User: The target is a thioredoxin-like fold domain-containing protein.

Target sequence: MQFVITTTFVRGYMSKKAVFYHAGCPVCVDAEKNVANALDRSRYSVEIVHLGEQKGRITEAEAAGVKSVPALVLEGQPFHINFGAGLDALK

Starting minibinder: GKSMKISKKRLKKNIKIIKEKLEEEKKKGKKITKDEIEALKVLEEILKEEDEEKRTKLFRKYFGGDSKLYTALLVLAIKLRDKNDDLWEMIINN

Backbone model:
């Protein structure tokens, strides 16, 4: 919670949105680090969403085209990274 | 739905732009990952293939699935979004 609030509110003028969806599995941690570290925080508002903890956001992820996690939605385009767990498995 | 051929001209251009970006980041003190370096090396090996259909198959072999190389190529495409959309297009269409 604090990481999302701090990043988003402080950098509310950022022009591009990135959302990284994951389910908190240990395999996902390295994918998150590699992808999140690639995003230039001066250009992107980066939000990290744990769909196992925030199941109410699964519908949002589905609407963005996410079919499995880990996934990055960047400028509205979904990218599925590494092995994925289907979103139905998280419900 | 994916049907994008990897021409030699397209690949040469992308390799040049990637090299320039990585050199720029190195000068700024940014860390270049081993996977980014490996992705560039694989692109250079793919460039050696003169047959366009075989070259496209090699690209899909190395970058068309969930892998460290796919992730590294995606990272490079993100870094290059402001300069050139071609690497991005190669990824989303293959």
């Amino acid at each position: 919670m604090q990481f999302v609030i701090t990043t988003t509110f402080v950098r509310g003028y950022m022009s591009k949105k990135a959302v990284f969806y994951h389910a908190g599995c240990p395999v996902c941690v390295d994918a998150e680090k590699n992808v999140a570290n690639a995003l230039d925080r001066s250009r992107y508002s980066v939000e990290i969403v744990h769909l196992g903890e925030q199941k109410g956001r699964i519908t949002e992820a589905e609407a963005a085209g996410v079919k499995s996690v880990p996934a990055l939605v960047l400028e509205g385009q979904p990218f599925h990274i590494n092995f994925g767990a289907g979103l139905d498995a998280l419900k | 739905g994916k049907s994008m051929k990897i021409s030699k001209k397209r690949l040469k251009k992308n390799i040049k732009i990637i090299k320039e970006k990585l050199e720029e980041e190195k000068k700024k003190g940014k860390k270049i990952t081993k996977d980014e370096i490996e992705a560039l090396k694989v692109l250079e090996e793919i460039l050696k293939e003169e047959d366009e259909e075989k070259r496209t198959k090699l690209f899909r072999k190395y970058f068309g699935g969930d892998s460290k190389l796919y992730t590294a190529l995606l990272v490079l495409a993100i870094k290059l979004r402001d300069k050139n959309d071609d690497l991005w297009e190669m990824i989303i269409n293959n």

Expert: Every structure and binding outcome here is predicted by computation, not measured.

User: Binder D82 forms a salt bridge with target R43. Does D82R bring stronger binding than the starting baseline?

Expert: No, predicted binding roughly matches it, so the baseline stays. R82 rests against target R43 despite their like charges, suggesting the bridge contributes little.

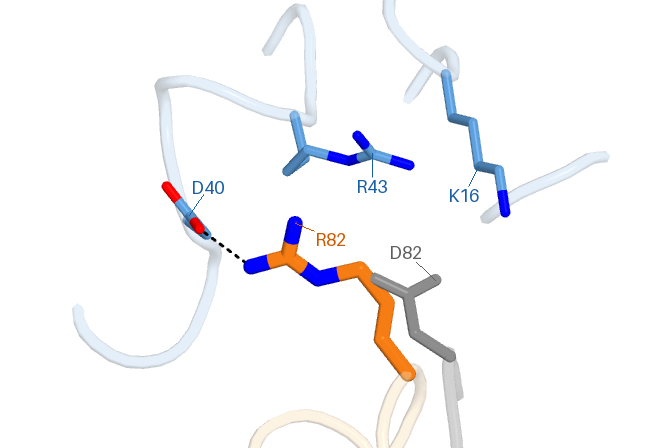
D82R, with the old side chain gray, the new one orange, and target K16, D40 and R43 blue. These views use one predicted model apiece and draw its polar contacts as dashes; some don't hold up in repeat predictions, and the text doesn't count them.

User: Binder R81 pairs with target E75. Does R81M weaken or strengthen the association?

Expert: Neither, in the prediction. M81 lies against target L74, so nonpolar contact may offset the lost salt bridge.

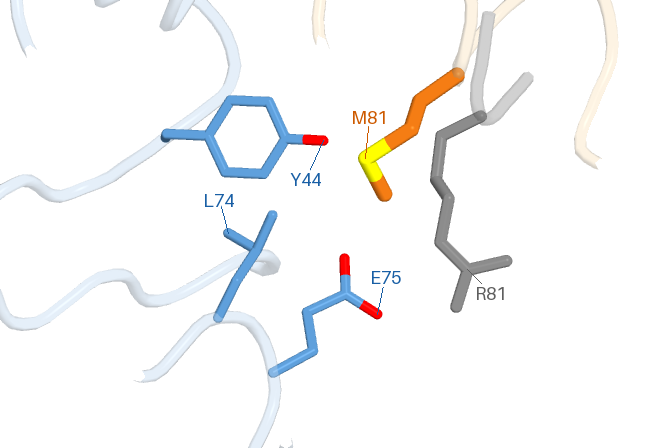
R81M beside target Y44, L74 and E75.

User: D66, in a binder loop, touches target N82. Should D66S be avoided?

Expert: Not necessarily; it is computed to be neutral. S66 meets target H80 and hydrogen-bonds with N82, backbone to backbone, which needs no particular side chain.

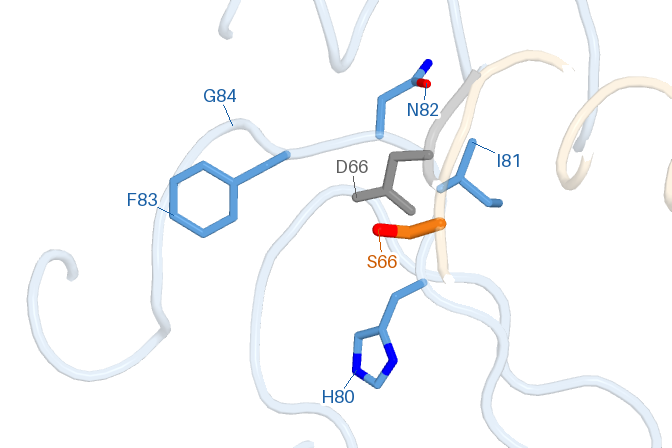
D66S near target H80, N82 and F83.

User: Binder V75 touches target A38, I91 grazes target F79, and K12 and E89 lack stable contacts. Will K12E, V75I, E89D and I91V together let the binder engage more strongly?

Expert: No, far less strongly, by prediction. No reliable pose emerges, and no single swap can be blamed.

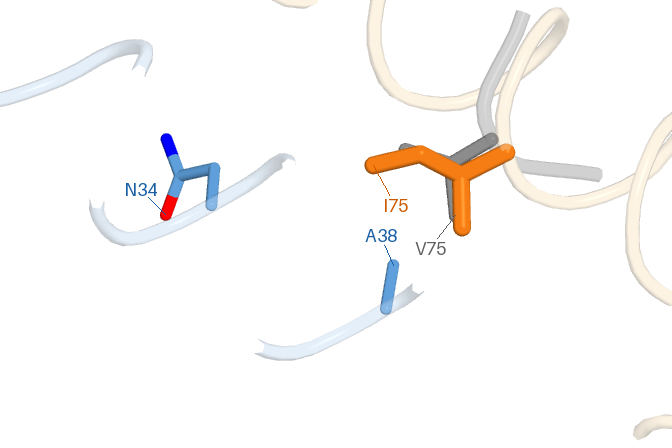
V75I beside target N34 and A38.

User: L74, on binder helix 4, leans on target F79. Does L74W give stronger binding?

Expert: No, predicted binding weakens. The binder's placement becomes uncertain; tryptophan may be too bulky here.

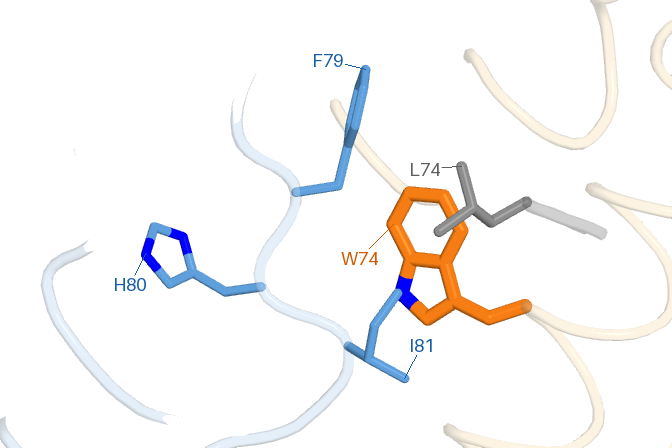
L74W with target F79, H80 and I81.

User: Binder D66 touches target N82, R81 and D82 pair with target E75 and R43, and I92 meets target Q77 and F79. Does combining D66E, R81D, D82A and I92M weaken or strengthen the association?

Expert: It is expected to do neither. D81 takes over the bridge to target R43, possibly compensating for A82, which has no lasting contact. M92 keeps the same partners, and E66 skims target H80, N82 and F83.

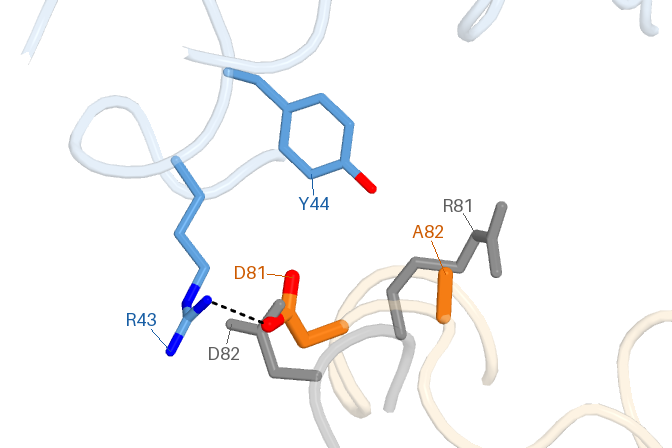
R81D and D82A near target R43 and Y44, with the old binder overlaid on the new pose.

User: I78, on binder helix 4, sits against target L39 and L74. Should I78F be avoided?

Expert: Yes, predicted binding drops sharply. There is no dependable pose, perhaps because a rigid ring fits poorly between those leucines.

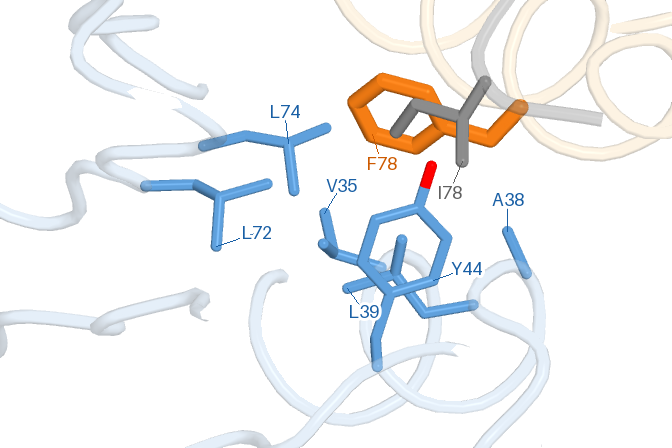
I78F among target L39, L72 and L74.

User: I91, on binder helix 5, only grazes target F79. Will I91F let the binder engage more strongly?

Expert: Yes, more strongly in the prediction, and this variant becomes the baseline. F91 settles against target F79, probably because the larger ring reaches a surface that isoleucine hardly covers.

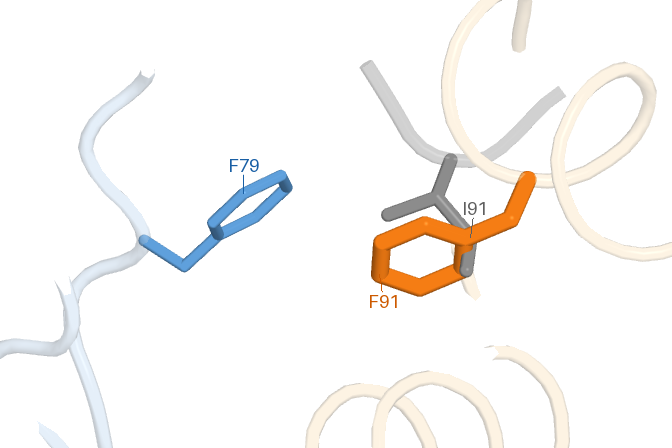
I91F beside target F79.

User: Y70, on binder helix 4, brushes target F79 and H80. Does Y70L improve on the new baseline?

Expert: No, computed binding weakens greatly. The binder cannot be placed reliably, and tyrosine's light contacts don't explain so large a loss.

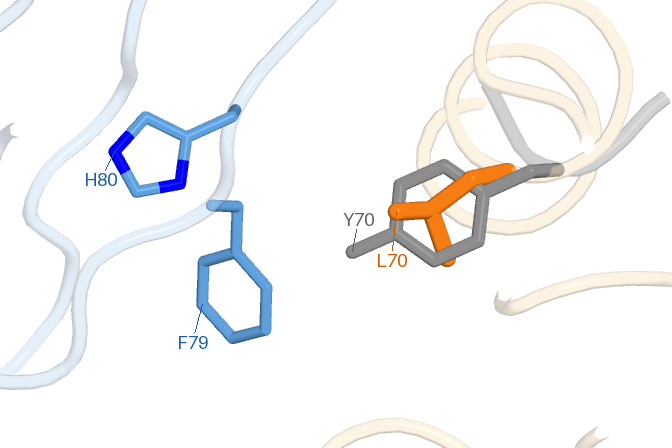
Y70L near target F79 and H80.

User: Binder D66 now touches target N82 and F83, hydrogen-bonding to the latter's backbone. K68 grazes target N82, Y70 brushes target F79 and H80, and D82 meets target R43 near D40. Do D66M, K68R, Y70S and D82Q together weaken or strengthen the association?

Expert: They weaken it, as modelled. R68 and S70 hold no stable contacts, Q82 skims target D40 and R43, and M66 touches target H80, N82 and F83 without the hydrogen bond. Their effects can't be separated.

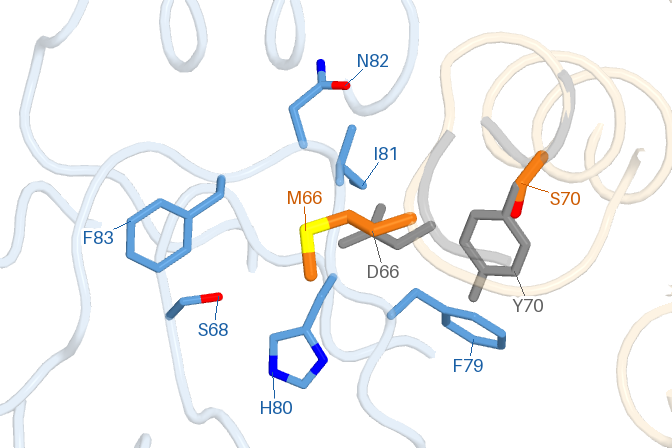
D66M and Y70S with target F79, H80, N82 and F83.

User: Given binder D66's hydrogen bond to target F83, should D66K be avoided?

Expert: Not necessarily; the prediction is neutral. K66 lies along target H80, N82 and F83, so neither that bond nor the negative charge seems essential.

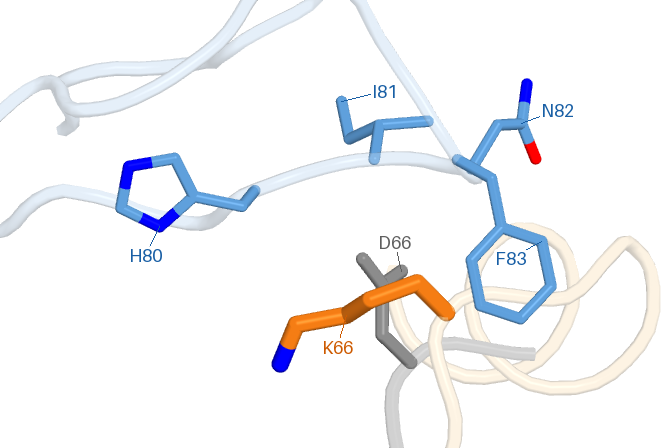
D66K beside target H80, N82 and F83.

User: Back at binder I78, against target L39 and L74, will I78R make engagement stronger?

Expert: No, it is predicted to be far weaker, with no trustworthy pose. Burying a charge among leucines is probably costly; together with I78F, this suggests the site needs a compact, nonpolar side chain.

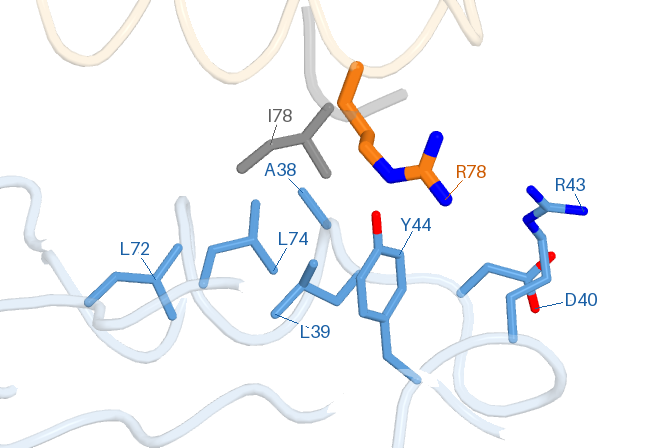
I78R overlaid on the earlier pose, near target L39, L72 and L74.

User: Binder L74 and I92 touch target F79, Y70 brushes it, and D82 meets target R43. Do Y70K, L74E, D82A and I92F together bring stronger binding?

Expert: No, predicted binding falls steeply, and no convincing arrangement appears. New charges beside a nonpolar patch could be responsible, though this variant isolates no swap.

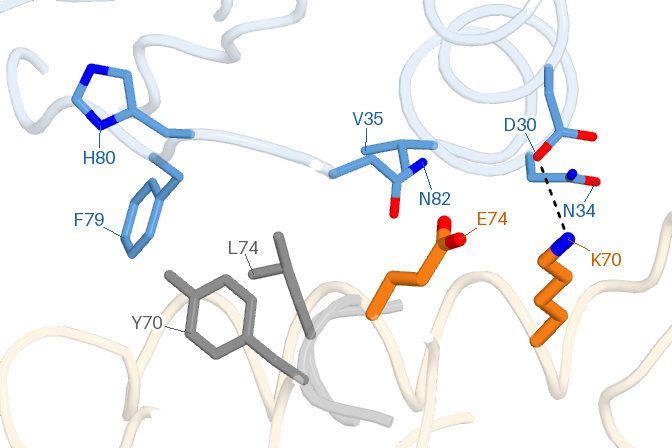
L74E and Y70K near target V35, F79 and H80.

User: W88, on binder helix 5, covers target L74 and F79. Does W88L weaken or strengthen the association?

Expert: It weakens the modelled association. L88 keeps only target F79, while binder D66 loses target F83 and binder I78 loses target L74. Leucine seems too small to span the patch.

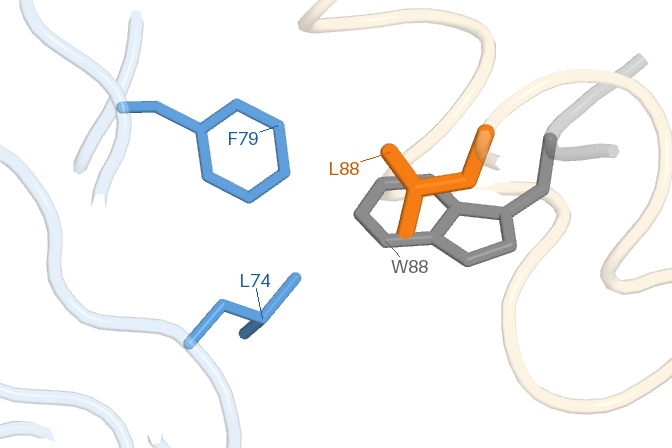
W88L with target L74 and F79.

User: Binder D82 touches target R43, close to the similarly charged target D40. Should D82Y be avoided?

Expert: No, it boosts predicted binding and joins I91F in the baseline. Y82 rests on target K16 and R43 and hydrogen-bonds to E75, while binder I92 gains target Q77. Tyrosine plausibly adds contact while relieving repulsion between the aspartates.

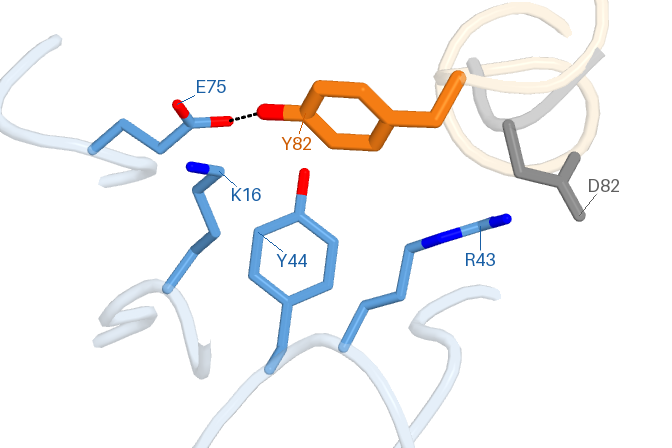
D82Y among target K16, R43 and E75.

User: I92, in the binder's tail, now touches target Q77 and F79. Will I92A let it engage more strongly?

Expert: No, much less strongly, as computed. A92 retains only target F79. Binder L74 gains target I81, but binder Y82 loses its bond to target E75. The smaller side chain may support this pose less well.

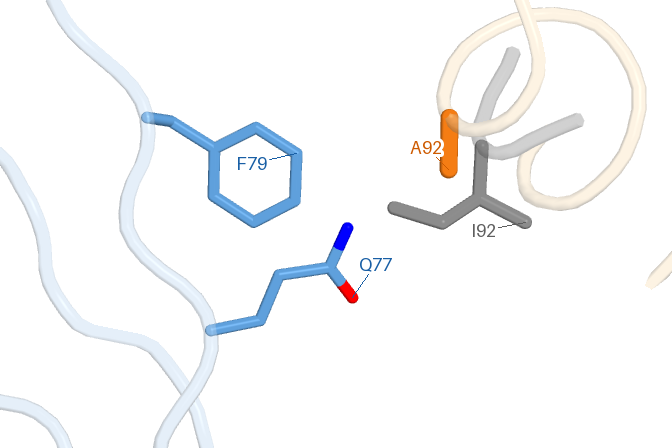
I92A beside target Q77 and F79.

User: Binder S67 grazes target N82, Y70 brushes target F79 and H80, Y82 meets target K16, R43 and E75, and I92 touches target Q77 and F79. Do S67P, Y70M, Y82H and I92A together bring stronger binding?

Expert: Yes, predicted binding is far stronger, and all four enter the baseline. The pose shifts: P67 meets target V27, M70 nestles against target F79, I81 and F83, H82 keeps target R43, and A92 skims target Q77, P78 and F79.

Binder T71, L73 and L74 gain target A31, F79 and V35 respectively, while binder D66 and K79 lose target F83 and A38. Broader nonpolar packing may explain the gain, and why I92A is now tolerated, but no swap earns the credit alone.

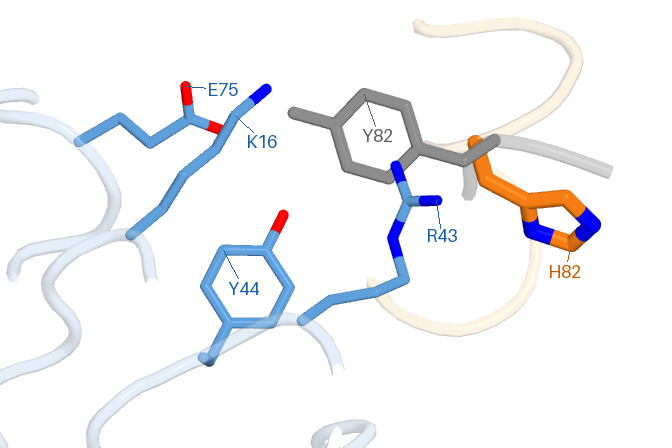
Y82H near target K16, R43 and E75.

User: In this pose, binder W88 covers target L74, Q77 and F79 and hydrogen-bonds to Q77. Does W88L weaken or strengthen the association here?

Expert: It greatly weakens the predicted association. L88 reaches only target F79; binder M70 and L73 lose that residue, and binder L74 loses target V35. Tryptophan's broad ring probably helps seat the neighbouring helix too.

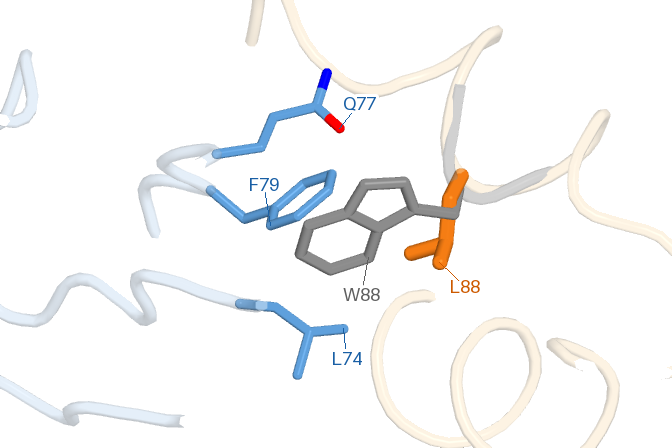
W88L with target L74, Q77 and F79.

User: Which design ranks best overall?

Expert: The one carrying S67P, Y70M, D82H, I91F and I92A. It is predicted to bind far better than the start, with a confidently modelled interface.

Its sequence: GKSMKISKKRLKKNIKIIKEKLEEEKKKGKKITKDEIEALKVLEEILKEEDEEKRTKLFRKYFGGDPKLMTALLVLAIKLRHKNDDLWEMFANN

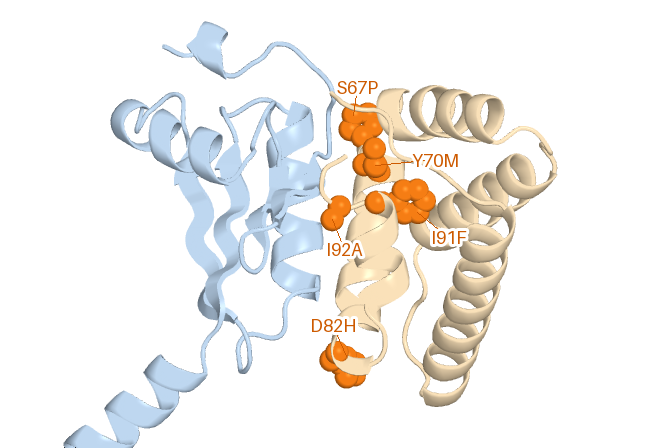
The final complex, with the target pale blue, the binder pale orange, and side chains that differ from the start as orange spheres.

User: What does this target want from a binder?

Expert: The predictions favor nonpolar coverage of target F79 and the adjoining strand and helix surfaces. Binder M70, L73, L74, W88 and F91 surround that ring, while P67, T71, V75 and I78 follow the target from V27 to L39. Single swaps support a broad tryptophan at binder position 88, phenylalanine at 91, and medium-sized aliphatic side chains at 74 and 78.

At the polar edge, binder 66, 81 and 82 tolerate varied chemistry, and both improved designs altered at 82 place a polar ring against target R43. Binder E89, N93 and N94 add modelled hydrogen bonds to target Q77, P78 and H80.

The predictions disfavor bulky rings at binder 74 or 78, charge at 78 and possibly 74, and leucine at 70 or 88. Alanine at 92 is costly alone and is tolerated here only alongside the other swaps of the shifted pose.